The target is an immunoglobulin V-set domain-containing protein from Holothuria leucospilota: MCEHRQYLELGKSGIISCSFQEGFFGVFWFNTTNYRSEEPILHFTQSSKTGVGYTSGEYDVLENGSLVIINVTFQHETSFTVAYFQSQRDAALYYDVKVVVLGR

The starting design is a 93-residue helical minibinder: NSSERDKEPLRAITRIFFDLANALAKLMKNSDDEEKVEAFAEYLENYLERAFEELAKEIESEEYKRRLRSLGKSFLQFLKELLEDWKKEARNQ

In silico complex, binder last:
Amino acid sequence: MCEHRQYLELGKSGIISCSFQEGFFGVFWFNTTNYRSEEPILHFTQSSKTGVGYTSGEYDVLENGSLVIINVTFQHETSFTVAYFQSQRDAALYYDVKVVVLGR
Amino acid sequence: NSSERDKEPLRAITRIFFDLANALAKLMKNSDDEEKVEAFAEYLENYLERAFEELAKEIESEEYKRRLRSLGKSFLQFLKELLEDWKKEARNQ
């Protein structure tokens, strides 16, 4: 579960924090609420951490599934969605997080 | 523009993947029949493979073809991991 509004500081590394159970199967992060019409910016599963947002160096993901924004800009002041697979027996849960960037 | 057109297959495969992953998880929740679950998982894996092969034909850019293949490979591996973990749990019960 993720707080649906989070505040990050301009020009610093920022974390979109979520509380996922240990041993989750995977998280898929999107920089939009329209996730069904976009590809994930990155995903983190048991076997891999990958995605264009990860390989570009714009984003990372913590072991607990929280998203890292390496350098926060005003372009990051948007809504993100995470698709969260807790176990093999559960369909994905989706959480929207609105990021507010401080430093204006 | 052609860059935005080449993104549509990436969006499509993502949509397909989540539909398949969620369908598989739902079956795993509602069934203890290992043969049924394995057969369905194999069917979904094959469906996903065919889908990304067909979608790759729609992409002009080699960069976006590589991204589609990488994304499809990751999605396929995730489905395999769901099945393998489900089987381990079933055997421990």

The site centres on target strands bearing Phe25, Phe28, Phe30 and Phe85, bordered by the Arg36–Pro40 and Ser87–Ala92 loops. The binder meets it with helices 1 and 3. All structures and changes in binding described here are computed, not measured. Each variant carries mutations in the binder and is compared with the template, the best design up to that point.

Does Arg11Glu/Arg15Lys compromise recognition of the target?

Prediction: Yes, recognition is compromised. On helix 1, Arg11 forms a salt bridge with target Glu38 and a hydrogen bond to the Ser37 backbone. Glu11 loses both and sets negative charge beside Glu38, while Lys15, positive like the arginine it replaces, lies near target Arg36. Repulsion is a plausible cause, though neither mutation can be singled out.

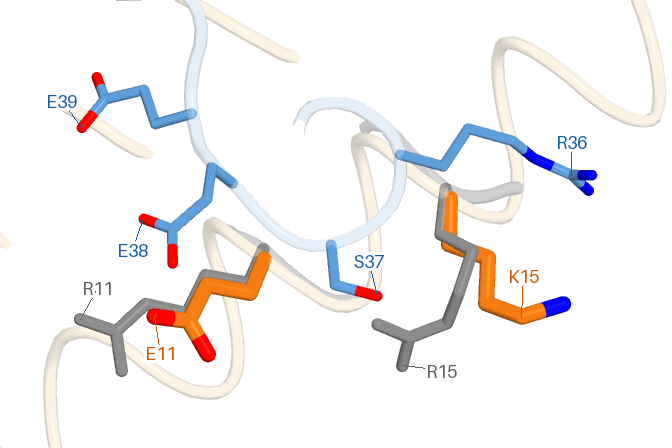
Arg11Glu/Arg15Lys beside target Arg36, Ser37, Glu38 and Glu39, with old side chains in gray, new ones in orange and target residues in blue. The close-ups each come from a single predicted structure, whose polar contacts are dashed; some don't hold up in repeat predictions, and the text doesn't count them.

How would binding shift if the binder took on Ser74Asn?

Prediction: It would likely weaken. Serine and asparagine both rest against target His43 from helix 3, and binder Glu81 even gains a contact with target Phe25. The contacts leave the loss unexplained.

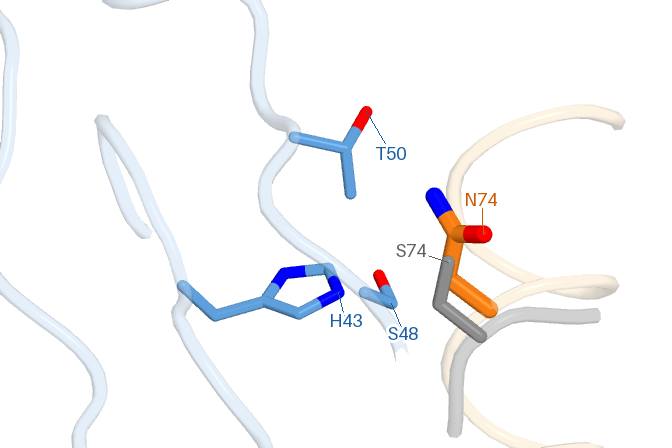
Ser74Asn with target His43, Ser48 and Thr50.

Is Ala25Gln an upgrade over the template for binding?

Prediction: Yes, it's an upgrade. On helix 1, Ala25 simply leans against target Asp90. The longer glutamine reaches target Phe85 and Gln88 and hydrogen-bonds to the backbone of Ser87, Gln88 and Asp90. An amide can both donate and accept hydrogen bonds, which suits an exposed loop backbone and seems to outweigh the contacts that binder Arg15 and Asn22 lose. This variant becomes the template.

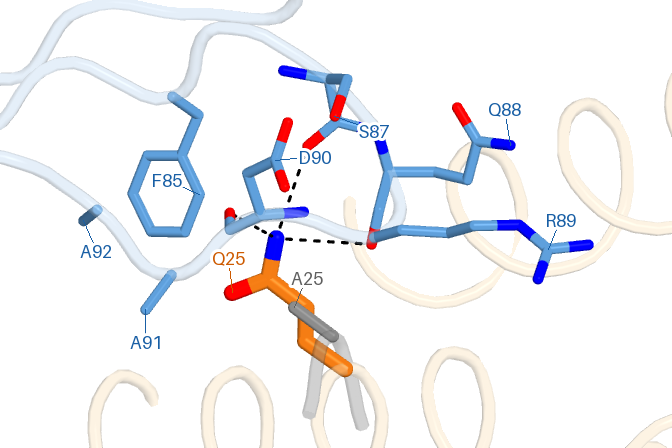
Ala25Gln with target Phe85 and the Ser87–Ala92 loop.

May I ask whether Ser31Val reduces the binder's hold on the target?

Prediction: No, the hold is essentially unaffected. Position 31 lies in a binder loop, where neither residue keeps in contact with the target. Binder Asp85 newly touches target Gln88, without evident benefit, and the template keeps Ser31.

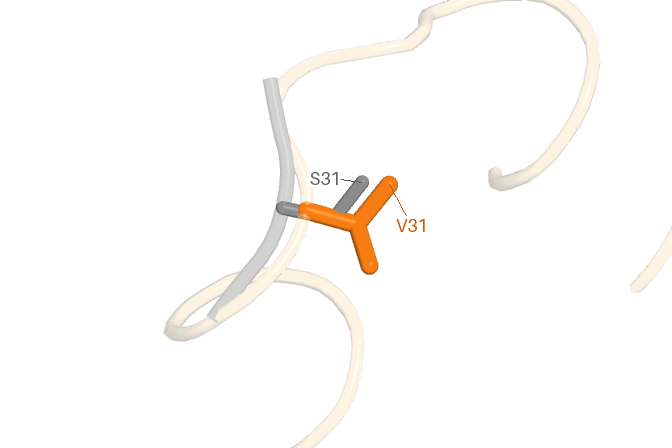
Ser31Val, with no target residue near enough to draw.

Does Glu89Gln compromise recognition of the target?

Prediction: Yes, recognition suffers. Glu89, on helix 3, hydrogen-bonds to target Gln88 and forms a salt bridge with target Arg89. Glutamine has nearly the same shape and keeps the hydrogen bond, but cannot form the bridge. The missing negative charge is the likely cost.

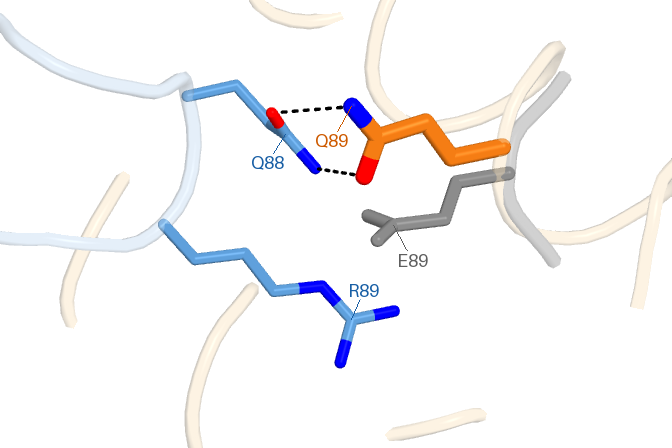
Glu89Gln with target Gln88 and Arg89.

How would binding shift with Glu89Asp?

Prediction: It would probably not shift. Aspartate keeps the hydrogen bond to target Gln88 and, like glutamine, shows no salt bridge in this model. It is still negative, however, so attraction to target Arg89 may count even without a close pairing. The template keeps Glu89.

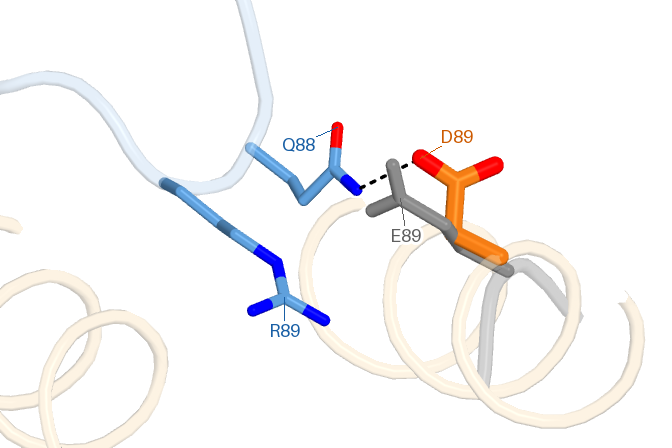
Glu89Asp with target Gln88 and Arg89.

Is Arg11Leu/Gln25Glu an upgrade over the template?

Prediction: No, it's a large downgrade. The binder can no longer be placed reliably on the target, so the new contacts are unknown. Leucine cannot reproduce Arg11's salt bridge with target Glu38, and glutamate lacks the amide with which Gln25 can donate hydrogen bonds to the target loop. Either loss, or both, could be responsible.

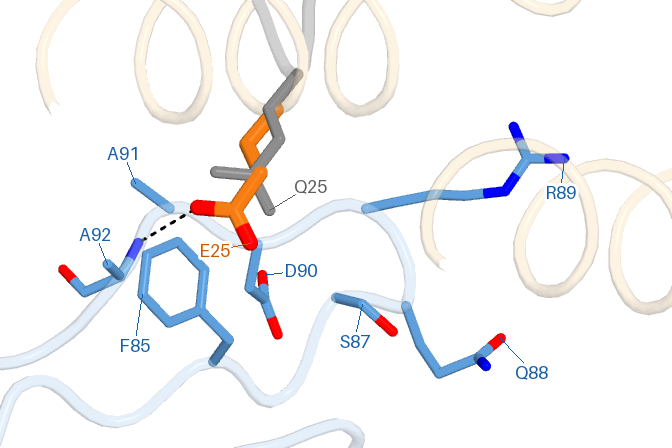
Gln25Glu with target Phe85 and the Ser87–Ala92 loop.

Does Ala21His reduce how well the binder holds onto the target?

Prediction: Yes, the hold is greatly reduced. Ala21 sits against target Phe85, a helical turn from binder Gln25. Histidine keeps that contact and adds a hydrogen bond to the target's Gln88 backbone, but Gln25 loses its contact with Phe85 and its bonds to Ser87 and Gln88. The bulky ring appears to crowd out a more useful neighbour.

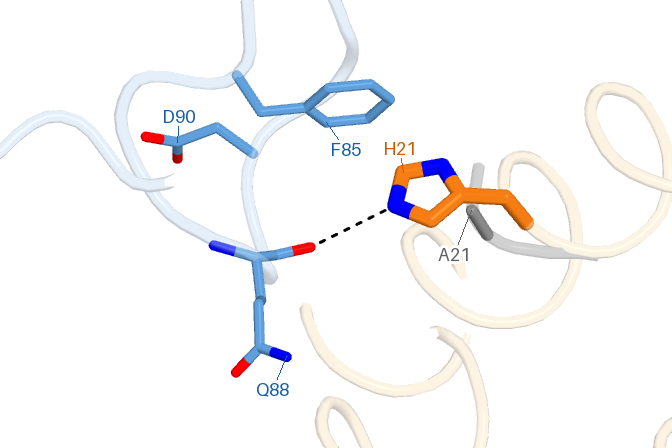
Ala21His with target Phe85, Gln88 and Asp90.

Does Asp85Ala compromise recognition of the target?

Prediction: No, recognition improves. On helix 3, Asp85 holds a charged group against the nonpolar ring of target Phe25. Alanine keeps that contact and also touches target Gln88. It probably avoids the cost of stripping water from a carboxylate, and it favors helical structure too. Ala85 joins Gln25 in the template.

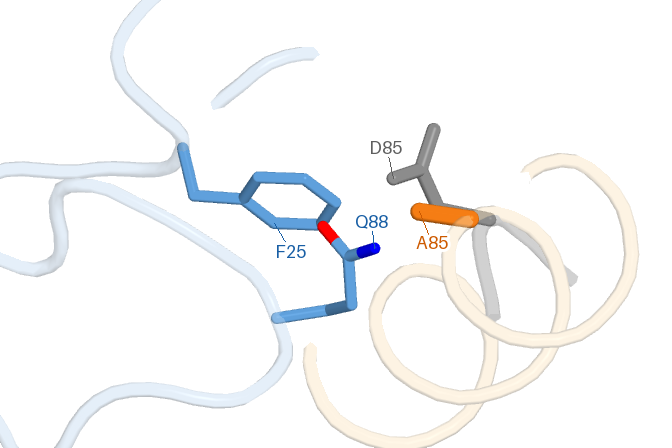
Asp85Ala with target Phe25 and Gln88.

How would binding shift if the binder took on Arg67Lys?

Prediction: It would likely weaken sharply. From helix 3, Arg67 forms a salt bridge with target Glu39 and lies against Val52. Lysine retains the Val52 contact but loses the bridge. Positive charge alone seems insufficient here, perhaps because the pairing needs arginine's reach and broad guanidinium group.

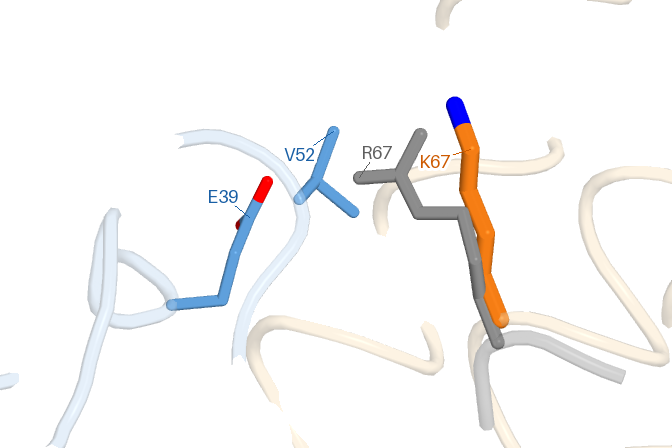
Arg67Lys with target Glu39 and Val52.

Is Phe17Met an upgrade over the template for binding?

Prediction: No, it's a downgrade. Both residues meet target Phe28 from helix 1, and the variant adds a hydrogen bond between binder Ser74 and target Thr50. The contacts alone don't account for the loss, though a flat, rigid ring may fit Phe28 better than a flexible chain.

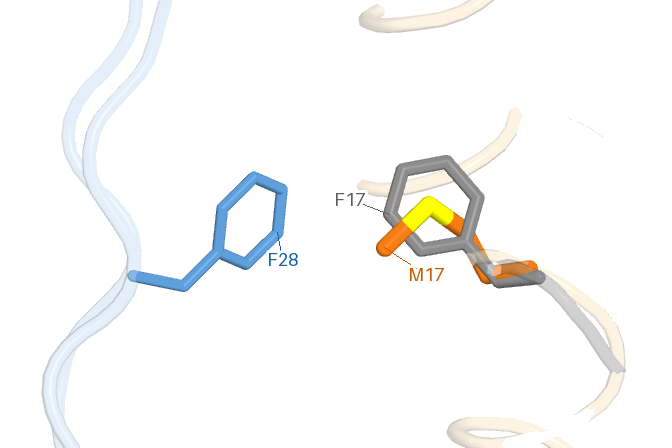
Phe17Met with target Phe28.

Would Arg67Tyr/Leu71Ile loosen the binder's hold on the target?

Prediction: Yes, the hold is much reduced. Tyr67 touches target Val52 but offers Glu39 no salt bridge. A turn along helix 3, Leu71 grazes target Glu39, Pro40 and His43, whereas isoleucine makes no lasting contact. Binder Asp19 also loses its salt bridge with target Arg36. The missing Glu39 bridge echoes Arg67Lys, but the two mutations' shares cannot be separated.

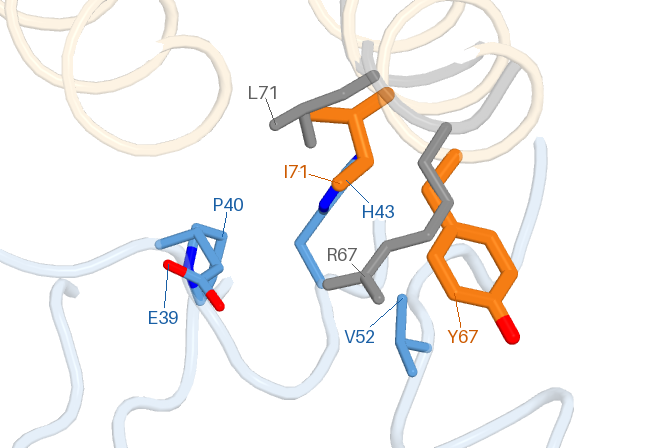
Arg67Tyr/Leu71Ile with target Glu39, Pro40, His43 and Val52.

Does Arg11Lys/Glu89Asp compromise recognition of the target?

Prediction: No, recognition is about the same. Lys11 preserves the contact with target Ser37 and the salt bridge with Glu38. Asp89 gives up the hydrogen bond to target Gln88 but pairs with Arg89. With both charge pairs intact, lysine looks more acceptable at position 11 than at 67. Neither mutation is carried forward.

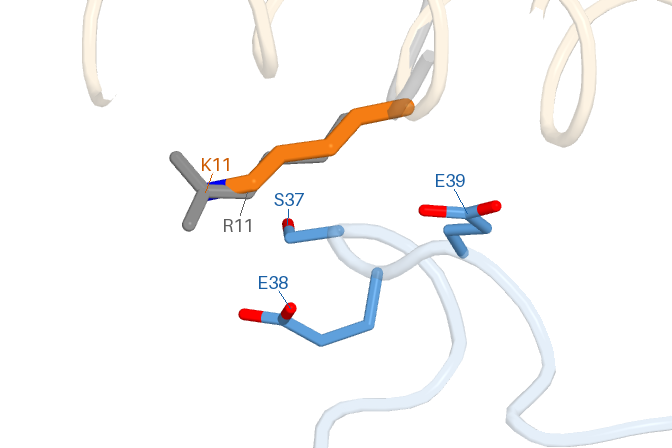
Arg11Lys with target Ser37, Glu38 and Glu39.

How would binding shift with Asn22Asp/Met28Leu?

Prediction: It would probably strengthen. Both positions are on helix 1. In the template, Asn22 only brushes target Ala91, and Asp22 makes no regular contact. Leu28 keeps methionine's backbone hydrogen bond to target Arg89 and also settles against Gln88. That packing could explain the gain, but neither mutation is tested alone. Both enter the template.

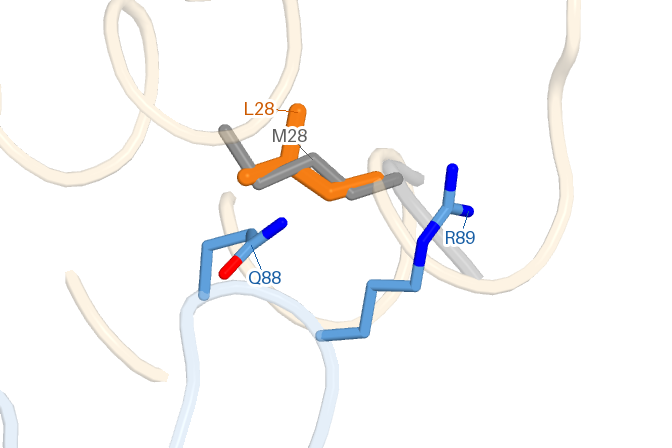
Met28Leu with target Gln88 and Arg89.

Is Glu8Gln an upgrade over the template?

Prediction: No, it's a sideways move. Neither residue at this early position in helix 1 engages the target consistently, which fits the negligible effect of removing the charge. Glu8 stays.

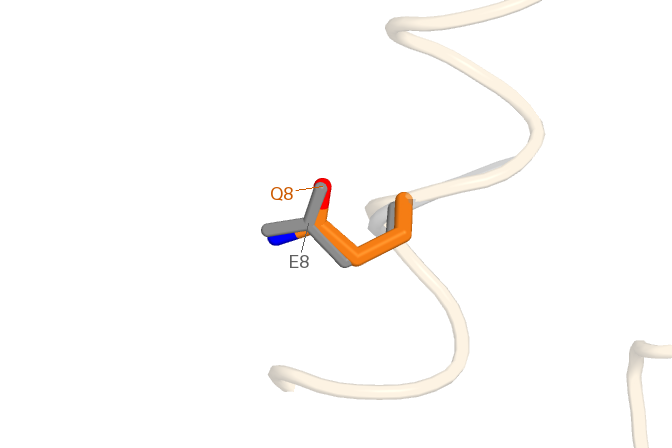
Glu8Gln, with no target residue near enough to draw.

May I ask whether Trp86Val weakens the binder's hold?

Prediction: Yes, the hold is reduced. On helix 3, Trp86 has only glancing contact with target Gln88 and Arg89, and valine actually meets them more consistently. However, binder Leu28 loses its contact with target Gln88, and binder Ser74 its hydrogen bond to target His43. The large tryptophan may brace the binder so that other residues sit well.

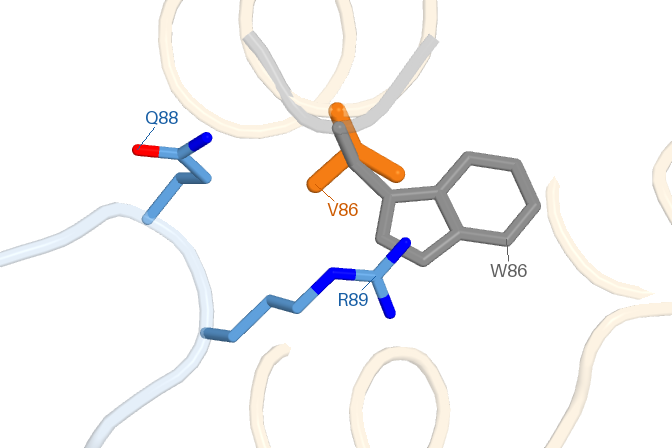
Trp86Val with target Gln88 and Arg89.

Does Phe17Arg/Glu81Leu compromise recognition of the target?

Prediction: Yes, severely, and no dependable bound arrangement emerges. Arginine replaces the ring that meets target Phe28 with a charged group. On helix 3, leucine cannot make Glu81's hydrogen bonds to the side chain and backbone of target Ser47. Both mutations look chemically mismatched, and their effects cannot be told apart.

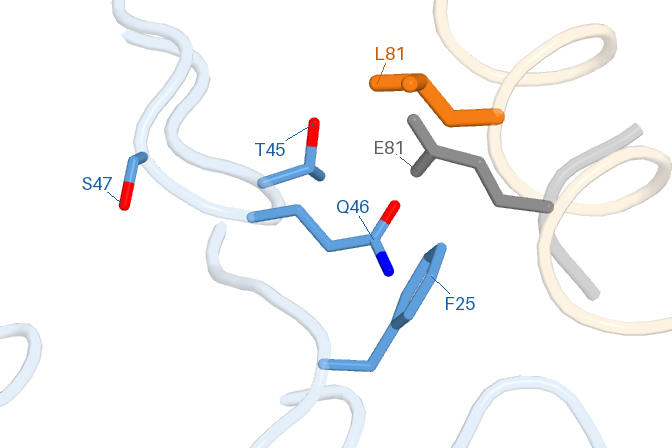
Glu81Leu with target Phe25, Thr45, Gln46 and Ser47.

How would binding shift if the binder took on Trp86Val/Glu89Asp?

Prediction: It would likely weaken a great deal. Val86 again meets target Gln88 and Arg89, and binder Leu28 and Ser74 lose the same contacts as with Trp86Val alone. Asp89 keeps the salt bridge with target Arg89 but drops the hydrogen bond to Gln88. The larger setback may reflect two supports for Gln88 disappearing together.

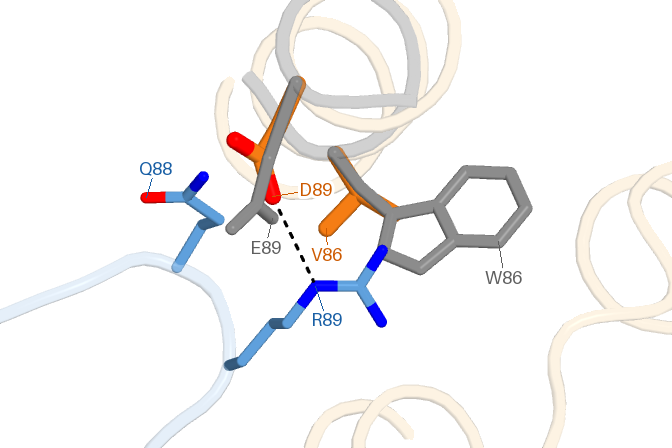
Trp86Val/Glu89Asp with target Gln88 and Arg89.

Is Glu89Asp alone an upgrade over the current template?

Prediction: No, it's a sideways move. Asp89 again pairs with target Arg89 and lets go of Gln88, this time at no evident cost. The shorter acid thus seems tolerable beside binder Trp86 but harmful beside Val86. Glu89 stays.

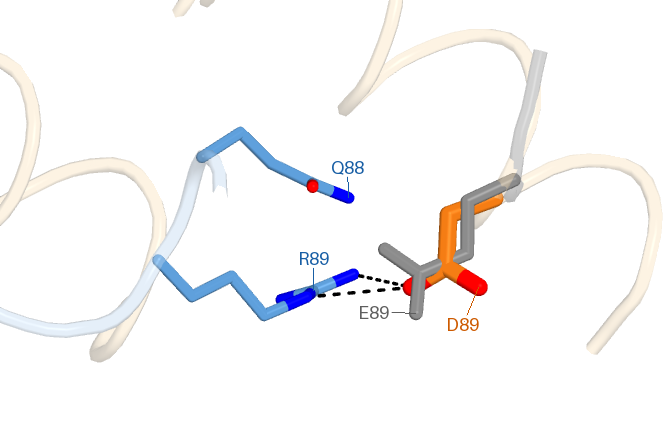
Glu89Asp with target Gln88 and Arg89.

The best design overall carries Asn22Asp/Ala25Gln/Met28Leu/Asp85Ala. It is predicted to bind far better than the starting design, and its interface is modelled with confidence: NSSERDKEPLRAITRIFFDLADALQKLLKNSDDEEKVEAFAEYLENYLERAFEELAKEIESEEYKRRLRSLGKSFLQFLKELLEAWKKEARNQ

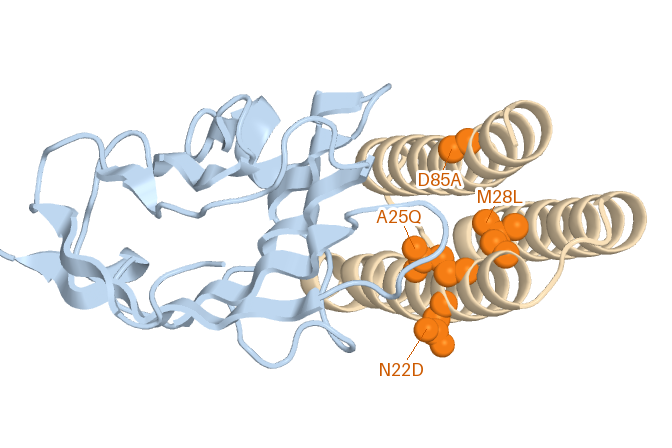
The final complex, with the target in pale blue, the binder in pale orange and side chains that differ from the start as orange spheres.

What does this target want from a binder?

At the centre, the predictions favor nonpolar side chains over the target's Phe25, Phe28, Phe30 and Phe85. Binder Phe17, Phe18, Phe75, Phe78 and Leu82 supply this cover. Of these, only Phe17 is varied, and it fares better than methionine. Small residues are favored at binder positions 21 and 85, where alanine outdoes histidine and aspartate respectively, and at 74, where serine outdoes asparagine.

Around that centre, the predictions favor complementary charges: arginine specifically at binder position 67 for target Glu39, arginine or lysine at 11 for Glu38, and glutamate or aspartate at 89 for Arg89. Binder Gln25 anchors the backbone of the target's Ser87–Asp90 stretch, with Leu28, adopted together with Asp22, lying against Gln88. Binder Glu81 supplies hydrogen bonds to target Ser47, although its value is not tested separately.

The predictions argue against crowding binder Gln25, giving up the salt bridge to target Glu39, neutralizing binder position 89, or replacing Trp86 with valine, especially alongside Asp89. Paired mutations also caution against an acid facing target Glu38 or a charge facing target Phe28. Binder positions 8 and 31, away from the interface, show neither gain nor loss from the mutations tried.